# Side-chain replacements at an antibody interface with a SCO5918 family protein

The surface that this antibody Fv covers on its target, a SCO5918 family protein from Streptomycetaceae, has two parts. Strands near the amino terminus offer hydrophobic side chains and accessible backbone, while a helical segment and its adjoining loop offer charged and polar groups.

Target sequence: MRCVIAGVAFDLTKDGVVAAMKGVKAEPATGVYVIVGRGHYPVKQVGEVVTGQDRRDFTATEVARAMTRLGFTVRDAAAEAAARELTPLEAASAMLGTPMSA

Starting design: VH: QVQLVQSGAEVKKPGASVKVSCKASGYTFTDYDMHWVRQAPGQGLEWMGRIRPEDGYPKYAPRLQDRVTMTRDTSTSTVYMELSSLRSEDTAVYYCARLDNYIDDDTIGNFYWGQGTTVTVSS VL: DVVMTQSPLSLPVTLGQPASISCKSSQSPPHFNVIPIYNWFQQRPGQSPRRLIYKTSDRASGVPDRFSGSGSGTDFTLKISRVEAEDVGVYYCMQETLPPTTFGQGTRLEIK

Modelled complex:
Amino acid sequence: MRCVIAGVAFDLTKDGVVAAMKGVKAEPATGVYVIVGRGHYPVKQVGEVVTGQDRRDFTATEVARAMTRLGFTVRDAAAEAAARELTPLEAASAMLGTPMSA
Amino acid sequence: QVQLVQSGAEVKKPGASVKVSCKASGYTFTDYDMHWVRQAPGQGLEWMGRIRPEDGYPKYAPRLQDRVTMTRDTSTSTVYMELSSLRSEDTAVYYCARLDNYIDDDTIGNFYWGQGTTVTVSS
Amino acid sequence: DVVMTQSPLSLPVTLGQPASISCKSSQSPPHFNVIPIYNWFQQRPGQSPRRLIYKTSDRASGVPDRFSGSGSGTDFTLKISRVEAEDVGVYYCMQETLPPTTFGQGTRLEIK
């Protein structure tokens, strides 16, 4: 599958990403991360390992899009943390699009 | 339709600076990098650098990195290139261009150039 | 930086005859999963450059089929099967495989 990251076109596969991340210790996932095998890797870390580019040369969005297209699960740790701070009613309201009341 | 409209021609003395603007329209400004390329009289094309409009992060040609600054203003969809400590060899036509190949296997990346800005450096 | 070297730099051609321009890259892609992207551009007198060929051999929209690109490894060729008067100009190869983007020196095509 062709993916452009940091202005460079890559032919990426799911198996290729799994292989590239083998033995890589996950950095703390405080924002958007991807699940590769058992690891939860920030998307910027995955982008750096897979492409060999400096992580400042690409965006989290580019990598997240590529990982999603390859069939990886992509999540947002900040959004997950915010959801856990809601009461059950507030969480239900957010999922249904209903504004919360004080 | 995509348009890249550049600021007008400039005449500068050695040691001065020049700032060229490039206003983009006809597409989502933050989706594509903007490149700067110059062409000295009778010479080929020289890539100067690019800027990512989403976050304003630039990458410069190593020969120019000490003298070039690229910025953008997302509210006006405009990129800027500033070249300092001008020399006579900086006399050239300066182009902004959208050269990105964001496109998958079956879609050609569109290739758009500004009209060019002539910068003349003379004593 | 990747250096792109064109030959010839000057190409006088008789109208209706074929023309061929070579371009060499100073290095191959550093990894097998990097897709090589080589382009050919035409700059007619007084105009901005326009893309003729992308990804080595794919013709850009609106480019006549007398233009063709080929190549592999570090060696790339632009061919014009029958040169027409409108083909006068400077032709550049360009690589987008690795930053920074770099151009060949240009080949000036003239009708002799």

All structures and all gains or losses in binding described here are computed, with no experiment to confirm them. Binder residues are marked HC (heavy chain) or LC (light chain) and numbered sequentially along each chain; unmarked residues belong to the target. Each variant is compared with its parent, the best design up to that point.

At the start, LC Asn33, LC Val34 and LC Ile35 of CDR-L1 lie along the target strand from Val8 to Asp11. In CDR-H2, HC Arg52 and HC Tyr57 meet Arg56 and Asp57, and HC Lys59 forms a salt bridge with Asp57. HC Asp105 of CDR-H3 pairs with Arg2.

## LC Pro99Gln

LC Pro99Gln is predicted to weaken binding. The proline, in CDR-L3, rests against target Val8, whereas the variant cannot be placed reliably. Loss of the ring's nonpolar contact or rigidity may matter in this parent.

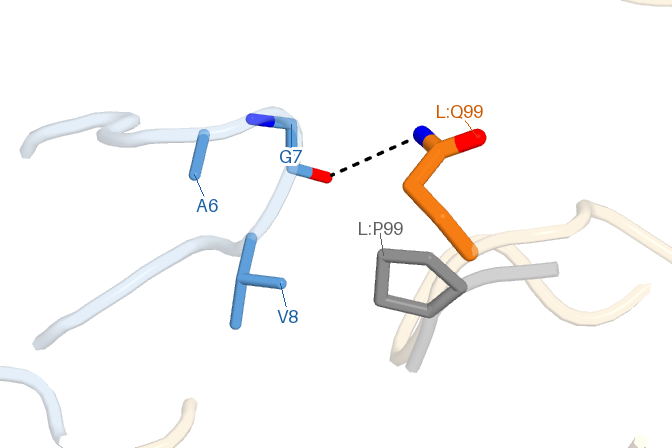
LC Pro99Gln near Ala6, Gly7 and Val8, with the old side chain gray, the new one orange and target residues blue. Throughout, dashed lines are the polar contacts of just the one model drawn; the text goes by what most predictions agree on, which may be fewer bonds.

## LC Ile35Thr

With LC Ile35Thr, predicted binding is reduced. The isoleucine touches target Arg2, Ala9, Phe10 and Asp11 and shares a backbone hydrogen bond with Ala9. Threonine keeps the branching but is smaller and more polar, so it probably covers this patch less well. No dependable complex emerges to test that reading.

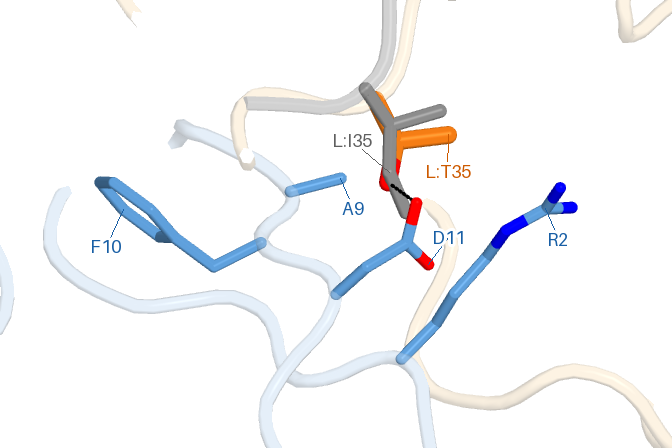
LC Ile35Thr beside target Arg2, Ala9, Phe10 and Asp11.

## HC Asn101Leu + LC Val34Met

HC Asn101Leu + LC Val34Met comes out ahead in the prediction and becomes the parent. In CDR-H3, the asparagine only grazes target Val4, while leucine lies against Val4, Gly7 and Val8, a nonpolar patch suited to a hydrocarbon side chain. Methionine keeps the valine's contacts with Val8 and Phe10. Nearby, LC His31 gains contact with Thr51, and LC Asn33 now touches Phe10 and hydrogen-bonds to the Val50 backbone. Better hydrophobic packing is a plausible cause, but neither replacement can be credited alone.

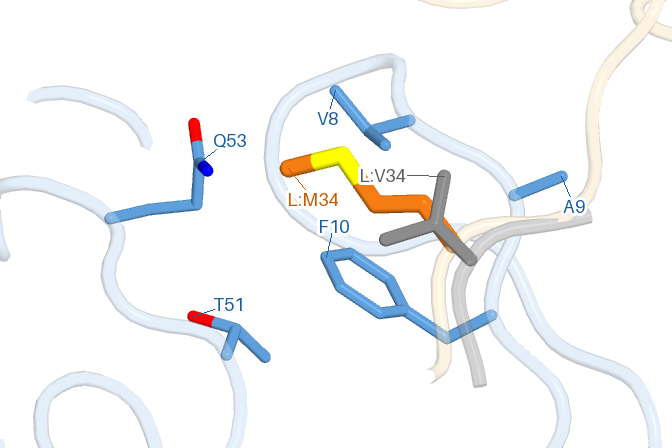
LC Val34Met with target Val8, Phe10 and Thr51.

## LC Thr97Gly

LC Thr97Gly is expected to reduce affinity sharply. The threonine merely brushes target Val8, too little contact to explain the loss, and the variant's position on the target is uncertain. Glycine may make CDR-L3 too flexible.

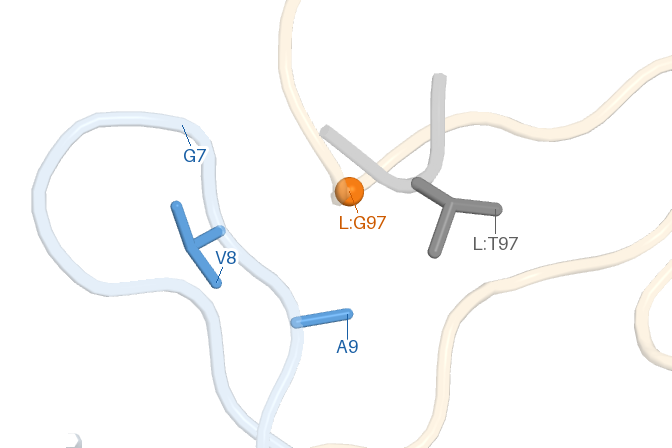
LC Thr97Gly near target Gly7, Val8 and Ala9.

## HC Arg52Gln

The HC Arg52Gln variant is less likely to bind, by the model. The parent's arginine hydrogen-bonds to the backbone of target Asp57. Glutamine can also donate hydrogen bonds, but it is shorter and uncharged and may not sustain this one; its own contacts remain unresolved.

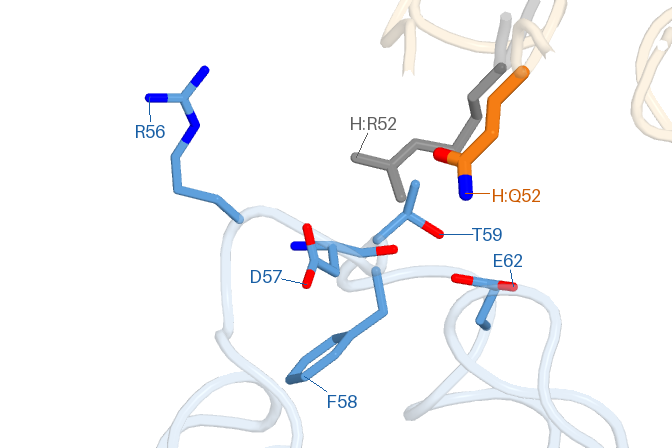
HC Arg52Gln, superimposed on the parent's pose, with target Arg56, Asp57, Thr59 and Glu62.

## LC Met34Tyr + LC Pro99Trp

LC Met34Tyr + LC Pro99Trp falls far behind in the prediction. Both original residues contact target Val8, and the methionine also meets Phe10. Two bulky aromatic rings may crowd this strand, although no trustworthy arrangement is found and either replacement could be responsible.

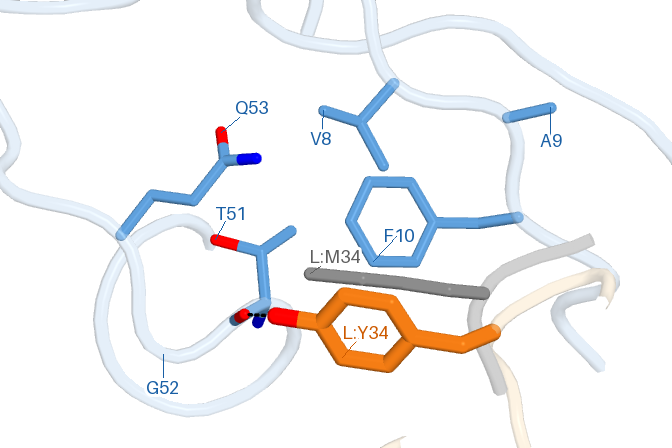
LC Met34Tyr beside target Val8, Phe10, Thr51 and Gln53.

## LC Thr97Asn

Predicted binding is reduced by LC Thr97Asn. The variant cannot be positioned with confidence, and the threonine's marginal contact with target Val8 again explains little. Since glycine and asparagine both fare worse, the branched threonine may help shape its loop.

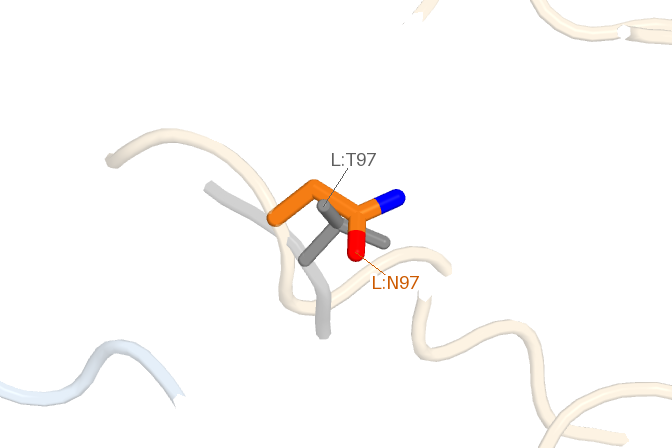
LC Thr97Asn, with no target residue close enough to be drawn.

## LC His31Asp + LC Asn33Leu

LC His31Asp + LC Asn33Leu is predicted to weaken binding greatly. The histidine leans on target Thr51. The asparagine contacts Phe10 and Leu12, pairs backbone to backbone with Asp11 and hydrogen-bonds to the Val50 backbone. Leucine has no side-chain hydrogen-bonding group, and aspartate adds a negative charge. Either could disturb this network, and the variant has no well-defined binding mode.

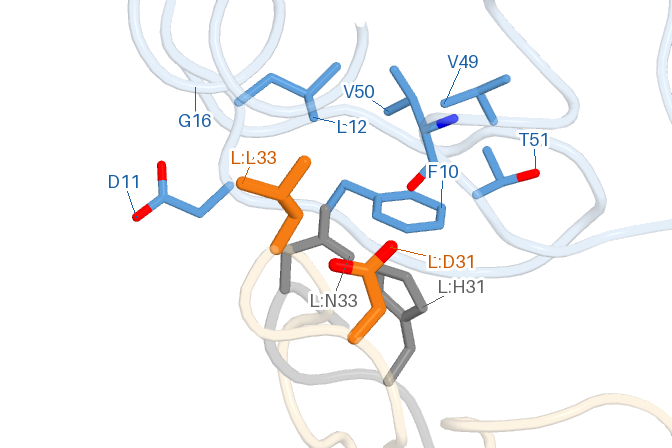
LC His31Asp + LC Asn33Leu among target Phe10, Asp11, Leu12, Val50 and Thr51.

## HC Ile103Tyr

HC Ile103Tyr comes out behind in the prediction. The CDR-H3 isoleucine sits against target Val4, whereas tyrosine only skims Arg2 and Cys3. The larger ring appears to give up an aliphatic contact for little in return.

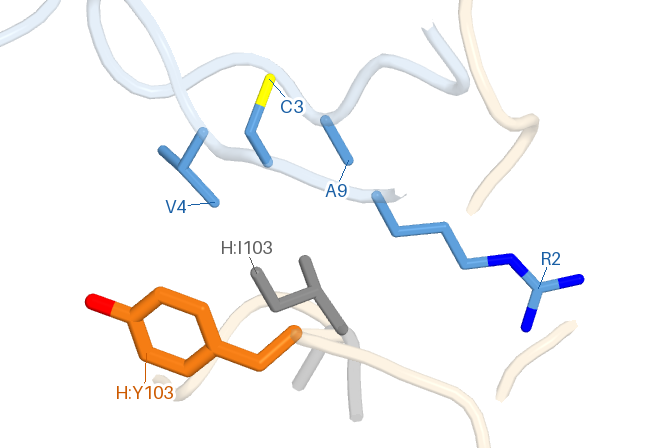
HC Ile103Tyr near target Arg2, Cys3 and Val4.

## HC Ile103Tyr + LC Ile37Asn

Together, HC Ile103Tyr + LC Ile37Asn are expected to reduce affinity. In the parent, HC Ile103 contacts target Val4 and LC Ile37 just reaches Ala9; the variant's contacts are uncertain. Because the tyrosine is unfavorable alone, the asparagine's effect is unclear, except that it offers no rescue.

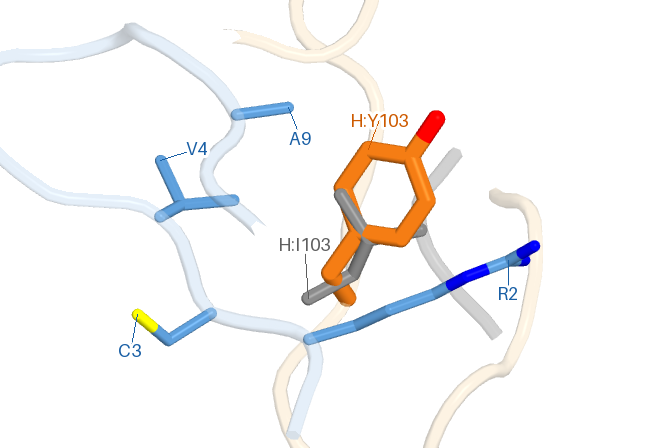
HC Ile103Tyr in the paired variant, with target Arg2, Cys3, Val4 and Ala9.

## LC Pro99Gln

On the current parent, LC Pro99Gln is predicted to strengthen binding, and it is carried forward. Proline's packing against target Val8 gives way to glancing contacts with Ala6, Gly7 and Val8, which hardly explain the gain. The same replacement is unfavorable in the starting design, so its value seems to depend on HC Leu101, LC Met34 or both. Perhaps their coverage of Val8 makes the proline dispensable.

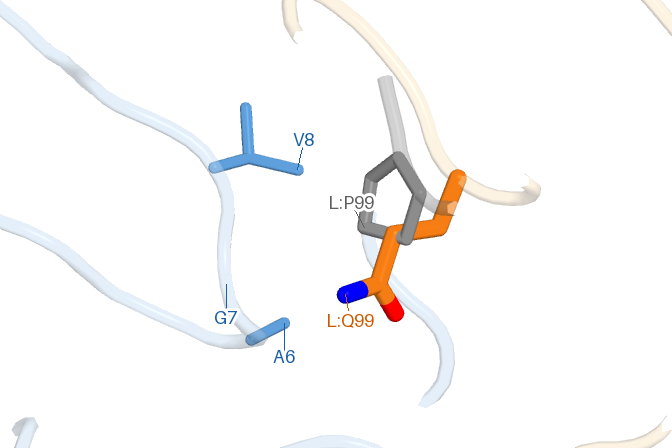
LC Pro99Gln beside target Ala6, Gly7 and Val8.

## LC Met34Pro

By the model, LC Met34Pro is much less likely to bind. Methionine spans target Val8 and Phe10, and its two neighbors hydrogen-bond to the strand's backbone. Proline reaches less far and constrains the main chain, so it may spoil both packing and pairing. No reliable complex is obtained.

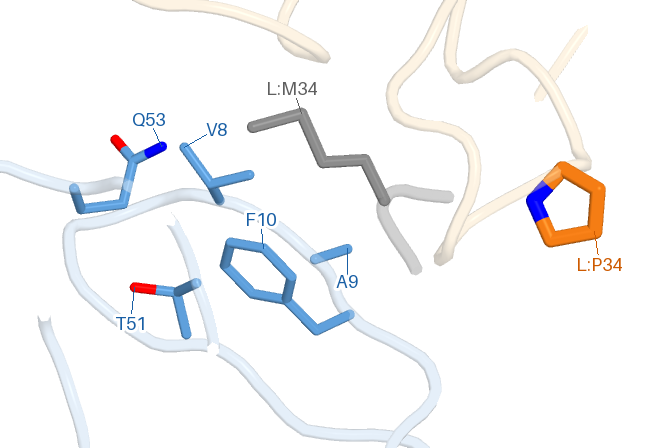
LC Met34Pro, overlaid on the parent's pose, with target Val8, Ala9 and Phe10.

## LC His31Glu

LC His31Glu leaves predicted binding essentially unchanged, and the parent is retained. Glutamate makes no lasting target contact, but LC Phe32 takes over the histidine's contact with Thr51 and also meets Gly52. LC Asn33 loses its Phe10 contact and its hydrogen bond to Val50. These gains and losses may cancel.

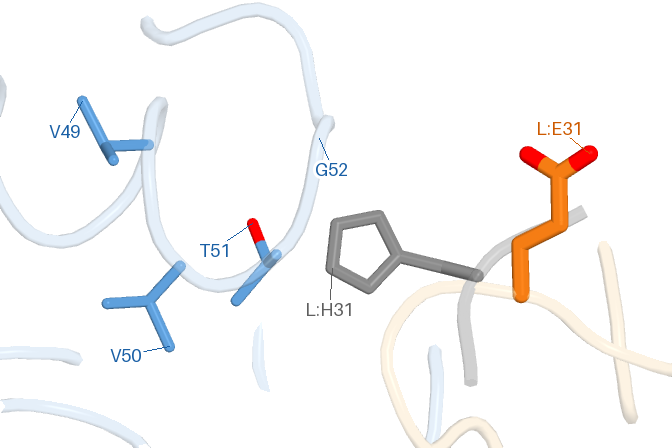
LC His31Glu near target Val50, Thr51 and Gly52.

## HC Arg52Thr + HC Leu101Tyr

A large drop in predicted binding follows HC Arg52Thr + HC Leu101Tyr. The arginine hydrogen-bonds to the backbone of target Asp57 and lies against Phe58 and Thr59, while the leucine covers Val4 and Val8. Threonine may be too short and tyrosine too bulky, but the variant has no convincing placement and the effects cannot be separated.

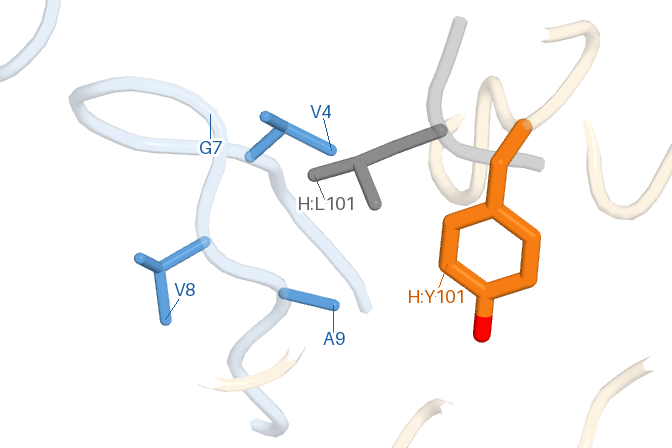
HC Leu101Tyr with target Val4, Gly7, Val8 and Ala9.

## HC Asn110Asp + LC Leu98Gln

Predicted binding is improved by HC Asn110Asp + LC Leu98Gln, and both replacements are kept. HC position 110, in CDR-H3, has no persistent target contact before or after, and LC position 98 only grazes Val8 with either side chain. The contacts do not show why the pair helps or which member matters.

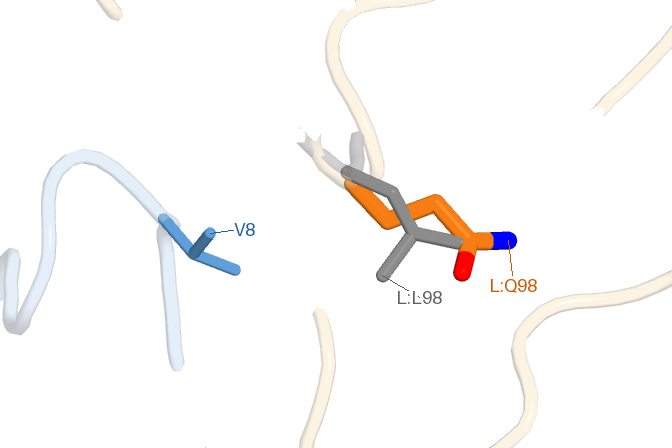
LC Leu98Gln near target Val8.

## LC Glu96Gln

LC Glu96Gln is expected to enhance affinity and joins the parent. The replacement removes a negative charge from CDR-L3 with little change in shape. Neither side chain engages the target steadily, but HC Ile103 gains contact with Arg2, suggesting an indirect effect on the arrangement of the loops.

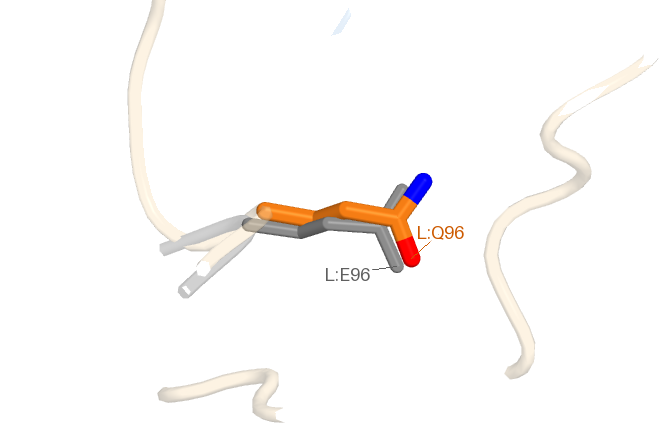
LC Glu96Gln, with no target residue near enough to appear.

## HC Tyr57Phe + HC Ile103Asn

HC Tyr57Phe + HC Ile103Asn comes out about level in the prediction and is not adopted. Phenylalanine keeps the contact with target Arg56 but loses Asp57. Asparagine gives up the isoleucine's contacts with Arg2 and Cys3 and its backbone hydrogen bond to Arg2. New interactions may compensate: HC Tyr102 rests against Arg2, HC Asp106 forms a salt bridge with it, and LC His31 hydrogen-bonds to the Val50 backbone.

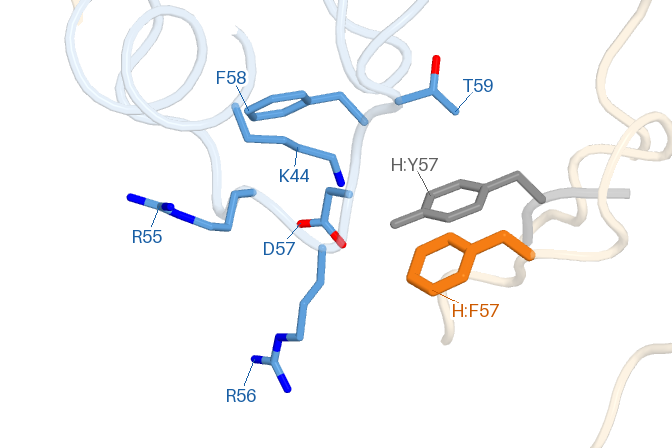
HC Tyr57Phe beside target Arg56, Asp57 and Thr59.

## The best design and what the target favors

The best design carries HC Asn101Leu + HC Asn110Asp + LC Val34Met + LC Glu96Gln + LC Leu98Gln + LC Pro99Gln. It comes out far ahead of the starting design in the prediction, and its interface is modelled with confidence.

Final design: VH: QVQLVQSGAEVKKPGASVKVSCKASGYTFTDYDMHWVRQAPGQGLEWMGRIRPEDGYPKYAPRLQDRVTMTRDTSTSTVYMELSSLRSEDTAVYYCARLDLYIDDDTIGDFYWGQGTTVTVSS VL: DVVMTQSPLSLPVTLGQPASISCKSSQSPPHFNMIPIYNWFQQRPGQSPRRLIYKTSDRASGVPDRFSGSGSGTDFTLKISRVEAEDVGVYYCMQQTQQPTTFGQGTRLEIK

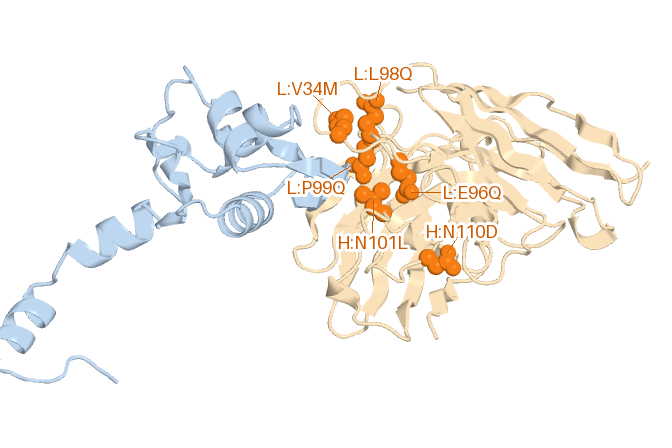
The final complex, with the target pale blue, the binder pale orange and side chains that differ from the start as orange spheres.

The predictions favor a binder that covers the target's strands with nonpolar, non-aromatic side chains while pairing with their backbone. HC Leu101 covers Val4 and Val8, LC Met34 covers Val8 and Phe10, and HC Ile103 meets Arg2 and Cys3. LC Ile35 and LC Asn33 supply backbone hydrogen bonds to Ala9 and Asp11, and the polar asparagine also reaches Val50.

On the charged patch, the favored design uses long basic side chains and an aromatic ring. HC Arg52 now forms a salt bridge with Glu62, HC Lys59 (never varied) pairs with Asp57, and HC Tyr57 lies against Arg56 and Asp57. At the margin, the predictions favor threonine at LC 97 and neutral glutamine at LC 96. Glutamine at LC 99 helps once HC Leu101 and LC Met34 are present, while LC Gln98 and HC Asp110 are supported only as a pair.

The predictions argue against proline at LC 34, threonine at LC 35, glycine or asparagine at LC 97, a shorter uncharged residue at HC 52 and tyrosine at HC 103. Less certainly, because the evidence comes from paired replacements, they also disfavor leucine at LC 33 and large aromatic rings around target Val8.